# Design review: a nanobody against a phage gp6-like connector protein

## The starting design and how it sits

The starting design is a nanobody (VHH) modelled against a phage gp6-like head-tail connector protein from Brucellaceae. All structures here are computed, and the binding outcomes are predictions drawn from them, not measurements.

Target sequence: MSLSRRRASTVAVDLDRLKRHLRIEFDDEDTELEGYLAAAQGSALRYMNRDTVPAGAEAEVDAAVLLIAGDLYENRERQSTAELFENRSARWLLDPYRLLRI

Starting nanobody: EVQLVESGGGVVQPGGSLRLSCAASGFTGDIYPMYWYRQAAGIERELIASINSRDIPYYVDSVKGRFTISRDNSENTMYLQMNSLRAEDTGLYYCASLEIDLDGGVSINPYWGQGTLVTVSS

Here is the predicted structure of the unmutated complex.
């Protein structure tokens, strides 16, 4: 059921990388952190207007996903939807891969 | 500390060519995508080309087919070959980079050069 979806849409960032990025050494928040990773991956793909990570851009997209997930974690008690994507470094990393529709 | 130094700007006639260089030094991170930005008078800097960690280039539509970005990783020098230059290509050209450190997490440090002037005029 999940095999094709896993190969096509999964960014190579996993929970261990996010925990190292955030300097988190305990497992208490693992389920929440997985949610932030999923949200960050979706946000990066939507920003690029893509279904999958472009070939060859994995390092840049992984860095952007970690930055976005980290922002979601650091701002977890602040619910500002208008400023959700103000990470300039993440946008800078993703901008070359944006697809213009029509 | 990272330094980016542009060179190769100058005055050229329409249809001419110039080659810009960006010499980079001081990188300690794992990956450093590099970018060319252009600033015309009265306009904000605009991305015109980039080269990523896999040396895959990107170009905006206005320069595709005329400009070629490349990088010599052994010398940490990025190039922009500009052909078929037009008056609207006149501006200050900036080299930029994001130094990305992946050890233990992601740290991103942006760096800018001082710019090199390109003037396309009859």

Numbering runs sequentially along each chain and follows no antibody scheme.

The binder's CDR3 lies along the target's helices, with V106 against target A63, L66 and L67, and I108 against target L67, S89 and L93. Binder residues Y35, Y37, L98, P110 and W112 gather around the target's W92, while Y35, S50 and Y58 cover the target's P96. On the more polar side, binder N52 hydrogen-bonds to target Y97 and the G56 backbone, and binder S53 and R54 engage the target's acidic E60 and E58.

## The acidic patch and the helical face

Put simply, P33R in CDR1 is predicted to make the binder hold the target far less tightly. The proline rests against target E60, and the arginine variant cannot be placed with confidence. Although arginine might seem a natural partner for glutamate, its long, charged side chain probably fits poorly here. The start remains the working design, the best so far and the base for each new variant.

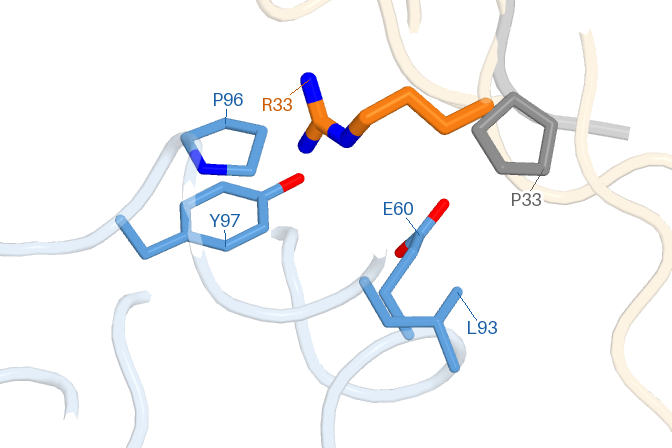
P33R laid onto the earlier pose near target E60, L93, P96 and Y97, with the old side chain gray, the new one orange and target residues blue. Throughout, dashed lines are the polar contacts of just the one model drawn; some don't hold up in repeat predictions, and the text doesn't count them.

Relative to the working design, S53W in CDR2 weakens the predicted association. Serine hydrogen-bonds to target E60 through its backbone and side chain, whereas the variant has no reliable pose. A bulky indole may be hard to accommodate where a small hydroxyl sits, and the swap is dropped.

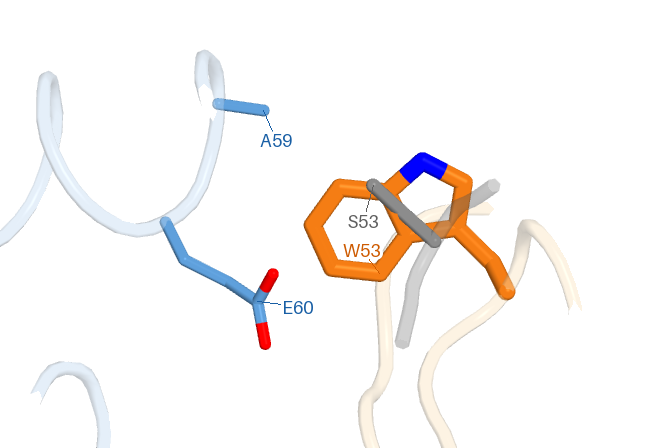
S53W beside target A59 and E60.

In short, the prediction for R54T in CDR2 with V106N and P110W in CDR3 is far worse. The swaps replace an arginine paired with target E58, a valine on the hydrophobic helical face and a proline against target W92. No dependable pose emerges. Putting a polar amide against leucines is a plausible cost, but the effects cannot be separated, and none of the swaps is kept.

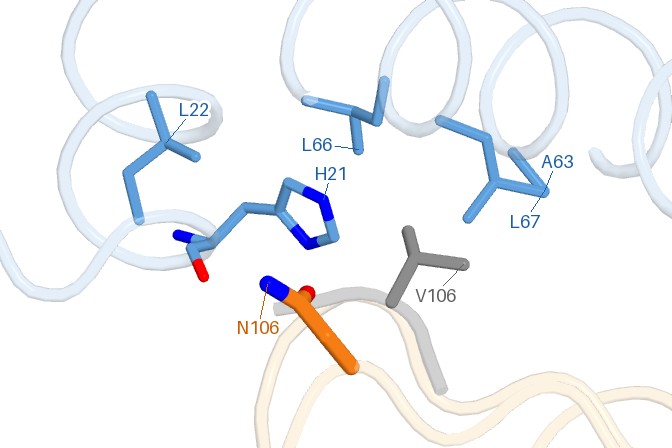
V106N laid onto the earlier pose, among target H21, L22, A63, L66 and L67.

Together, the CDR3 swaps G104S, V106Y and P110Y are predicted to make the binder stick less tightly. In the working design, G104 and V106 form backbone hydrogen bonds with target H21, and P110 lies against target W92. Every replacement is larger, so crowding is possible, though the variant's placement is too uncertain to show where. The working design stands.

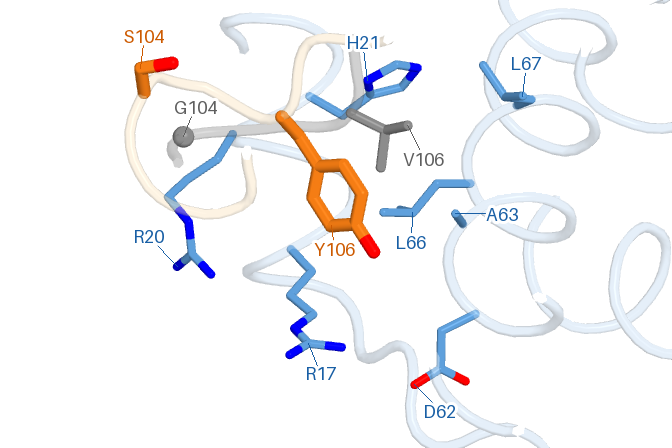
V106Y and G104S, with target residues including R17, H21, A63, L66 and L67.

Compared with the working design, R54N leaves the predicted association about the same. Arginine lies against target G56 and forms a salt bridge with E58; asparagine instead hydrogen-bonds to the G56 backbone. Binder S53 also loses its hydrogen bonds to target E60. Either the new bond compensates or these polar contacts add little, as is common where water competes for them. R54 stays.

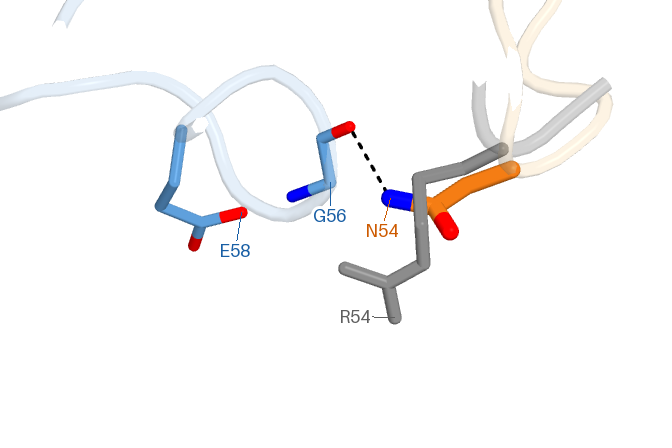
R54N beside target G56 and E58.

The computed verdict on Y35I, S53H and V106L, spread across the three CDRs, is far worse. This variant removes an aromatic ring from target W92 and P96, enlarges the serine next to target E60 and lengthens the valine on the helical face. Leucine preserves hydrophobicity but changes shape, which may matter in a close fit. Without a trustworthy pose, no single swap can be blamed, and all are set aside.

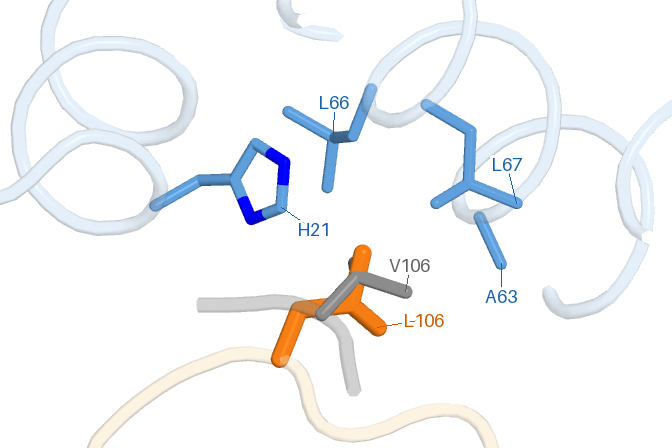
V106L with target H21, A63, L66 and L67.

## CDR3 along the helices

Put simply, L102F is predicted to make the binder stick more tightly. The leucine only grazes target R17, while phenylalanine settles against target A59 and A63, and binder V106 gains packing against target H21. Alanines leave a shallow, nonpolar surface on a helix, which a flat aromatic ring probably covers well. F102 enters the working design.

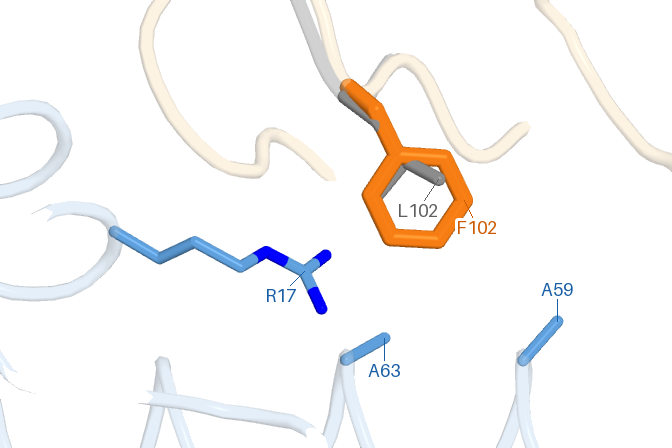
L102F with target R17, A59 and A63.

Relative to this updated working design, I108V strengthens the modelled association. Valine, shorter by a carbon, keeps the contacts with target L67 and S89 but no longer reaches L93, and binder Y37 stops packing against target W92. These losses do not explain the gain, although a smaller branched residue might let the loop sit more comfortably. V108 is carried forward.

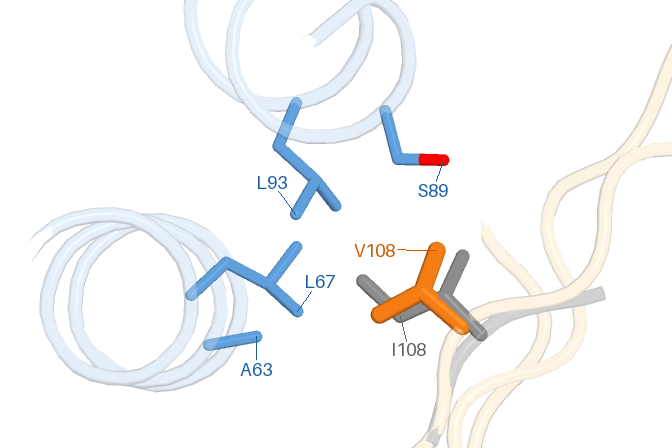
I108V with target A63, L67, S89 and L93.

## The target's loops and neighboring helices

Summed up briefly, N52W in CDR2 is predicted to be far worse. Asparagine links two target loops by hydrogen-bonding to the G56 backbone and Y97, and it also rests against target E60. The tryptophan variant finds no convincing pose. Its large ring cannot reproduce an amide's compact arrangement of donor and acceptor, so lost bonds and crowding are both likely. N52 is retained.

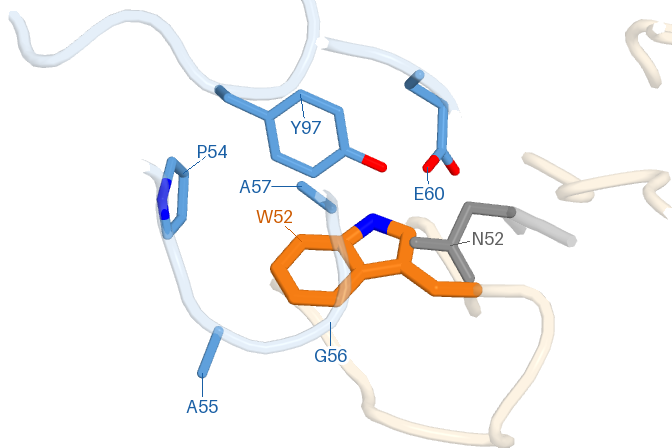
N52W among target P54, A55, G56, A57, E60 and Y97.

Plainly stated, V106H in CDR3 is expected to make the binder stick far less tightly. Valine now packs against target H21, A63, L66 and L67, with its backbone bonded to H21. The histidine variant cannot be positioned reliably. A larger, more polar ring probably suits this mostly aliphatic patch poorly, a reading consistent with the earlier combined variants that replace V106. Valine stays.

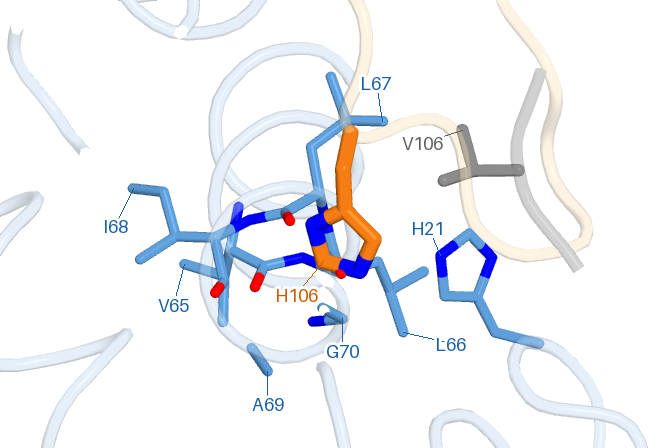
V106H laid onto the earlier pose, near target H21 and the stretch from V65 to G70.

Against the working design, P33M in CDR1, Y58T in CDR2 and the reversal V108I in CDR3 together strengthen the predicted association. Methionine keeps proline's contact with target E60 and also reaches Y97. Threonine keeps tyrosine's contact with target P96, adding a hydrogen bond to that residue's backbone and packing against Y97. Isoleucine touches target L67 and S89, as valine does.

Elsewhere, binder Y35 and Y37 gain packing against target W92, and Y35 bonds to its backbone. Binder S53 loses its bonds to target E60, and binder V106 its packing against target H21. A closer fit along the target's W92 to Y97 stretch plausibly outweighs those losses, but no swap can take individual credit. The tolerance for methionine suggests that arginine's trouble at position 33 involves more than length. All three swaps pass into the working design.

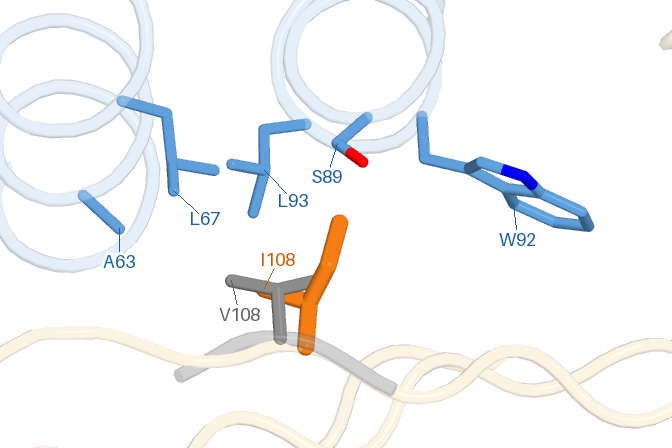
V108I with target A63, L67, S89, W92 and L93.

## The margins of CDR1 and CDR2

In a word, the prediction for G29S in CDR1 is neutral. Neither glycine nor serine keeps up a contact with the target. New packing appears elsewhere, with binder I31 on target A59, binder M33 on target P96 and binder I100 on target E60, but it brings no clear benefit. The working design keeps G29.

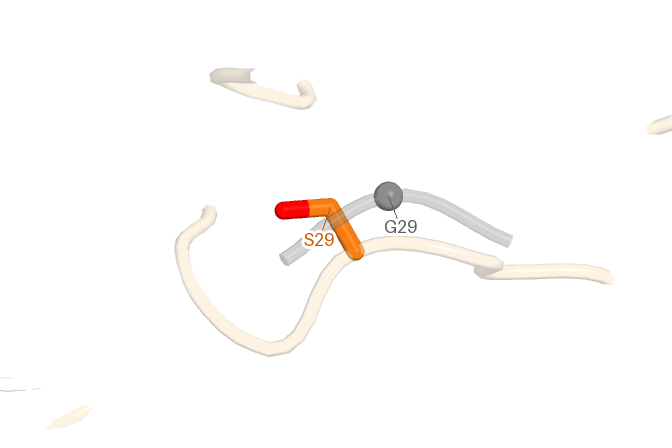
G29S with the old binder laid onto the new pose and no target residue close enough to draw.

Simply put, P57I in CDR2 is predicted to leave the binder sticking much as before. The position makes no lasting contact with either side chain, which probably explains its tolerance. Binder M33, I100 and F102 pick up contacts with target P96, E60 and D62 respectively, again showing that extra contacts need not improve a design. The swap is not adopted.

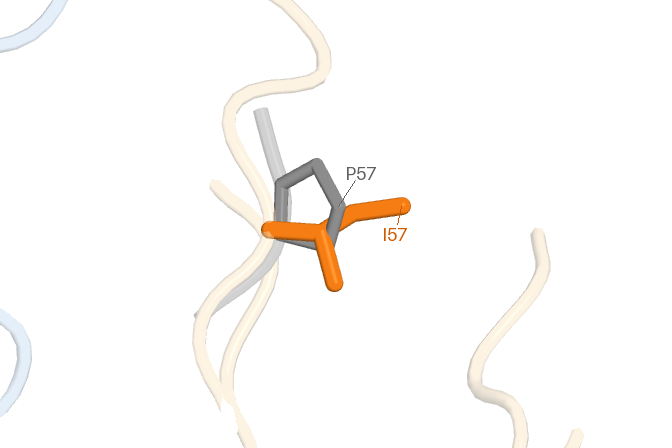
P57I, with no target residue near enough to be shown.

## Around W92 and the loops facing CDR2

Relative to the working design, I108F in CDR3 weakens the computed association. Phenylalanine retains the contacts with target L67 and S89, adds A63 and L93, and makes a backbone hydrogen bond to S89. Binder Y32 and M33 also reach target L93. However, binder M33 and N52 lose their hold on target Y97, and binder Y37 comes off target W92. The larger ring seems to gain local contact at the expense of the wider fit, so I108 stays.

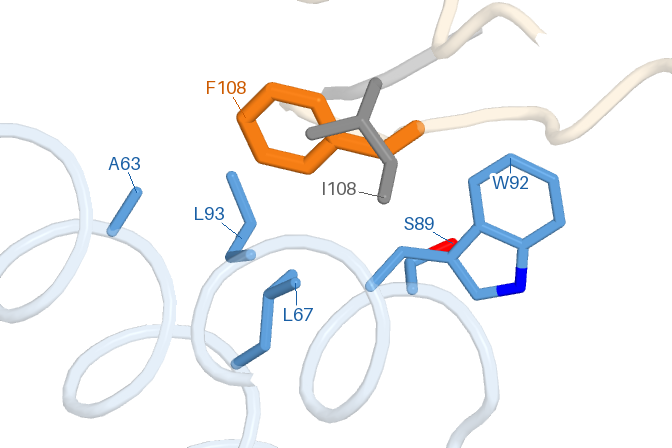
I108F among target A63, L67, S89, W92 and L93.

The one-word prediction for R54H in CDR2 is neutral. Arginine's packing against target G56 and its salt bridge with E58 give way to a glancing contact with G56. Taken with R54N, this suggests that the salt bridge contributes little. The working design is unchanged.

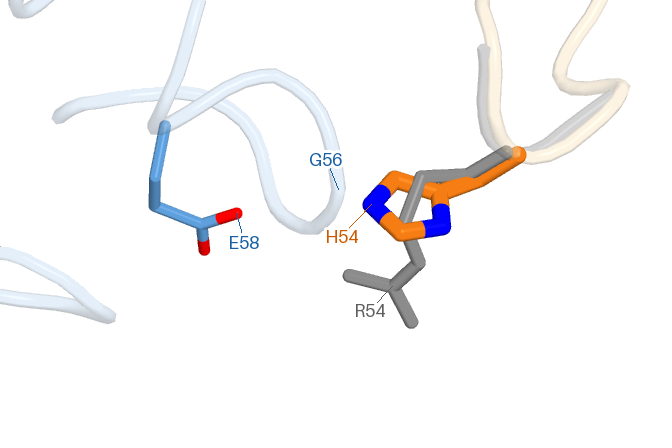
R54H beside target G56 and E58.

In plain terms, S50F in CDR2 is predicted to make the binder grip far less tightly. Serine sits against target P96, and phenylalanine touches both P96 and Y97. Meanwhile, binder Y35 and Y37 lose their packing against target W92, and Y35 loses its hydrogen bond there. The ring probably acts as a wedge that holds those tyrosines away, and the swap is dropped.

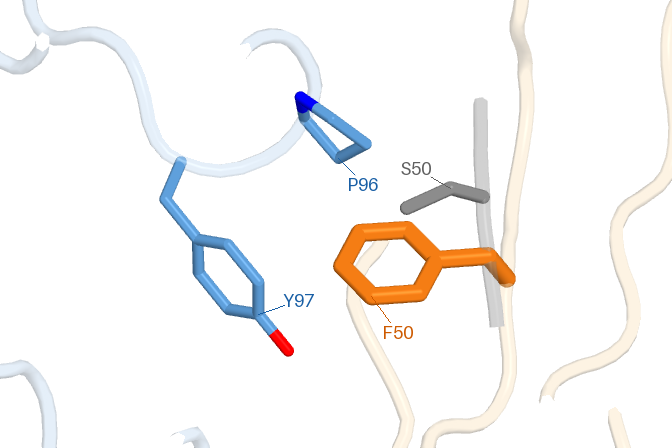
S50F beside target P96 and Y97.

## The whole interface

The best design overall is the one produced by P33M, Y58T and V108I. Because position 108 returns to isoleucine, it differs from the start only by P33M, Y58T and L102F. It is predicted to bind far better than the start, with moderate confidence in the modelled interface.

Final nanobody: EVQLVESGGGVVQPGGSLRLSCAASGFTGDIYMMYWYRQAAGIERELIASINSRDIPTYVDSVKGRFTISRDNSENTMYLQMNSLRAEDTGLYYCASLEIDFDGGVSINPYWGQGTLVTVSS

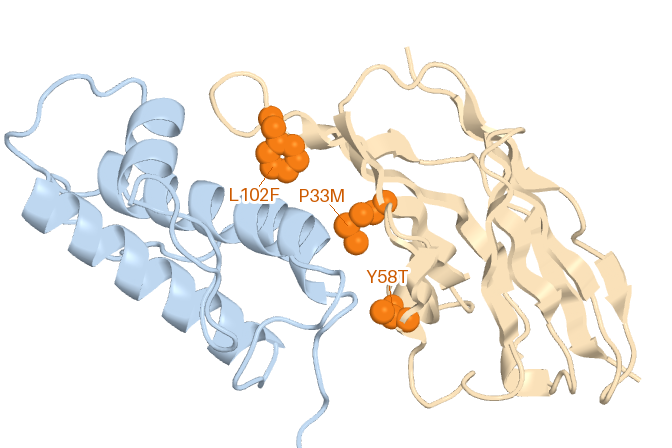
The final complex, with the target pale blue, the binder pale orange and side chains that differ from the start as orange spheres.

## What this target wants from a binder

On the target's helical face, the predictions favor hydrophobic side chains of the right size. That means phenylalanine at binder position 102 over target A59 and A63, valine at 106 against target A63, L66 and L67, and a branched aliphatic residue at 108. Valine wins the direct comparison there, although the best design carries isoleucine.

Around target W92, P96 and Y97, they favor keeping the binder's tyrosines at 35 and 37, a small residue at 50 and a compact hydrogen-bonding amide at 52. Methionine at 33 and threonine at 58 are supported only as part of a combination. Binder positions 29, 54 and 57 tolerate the single swaps tried.

The predictions disfavor arginine at binder position 33, histidine at 106 and large aromatics at 50, 52, 53 or 108. Above all, they weigh against adding local contacts at the cost of the fit around the target's W92 and Y97.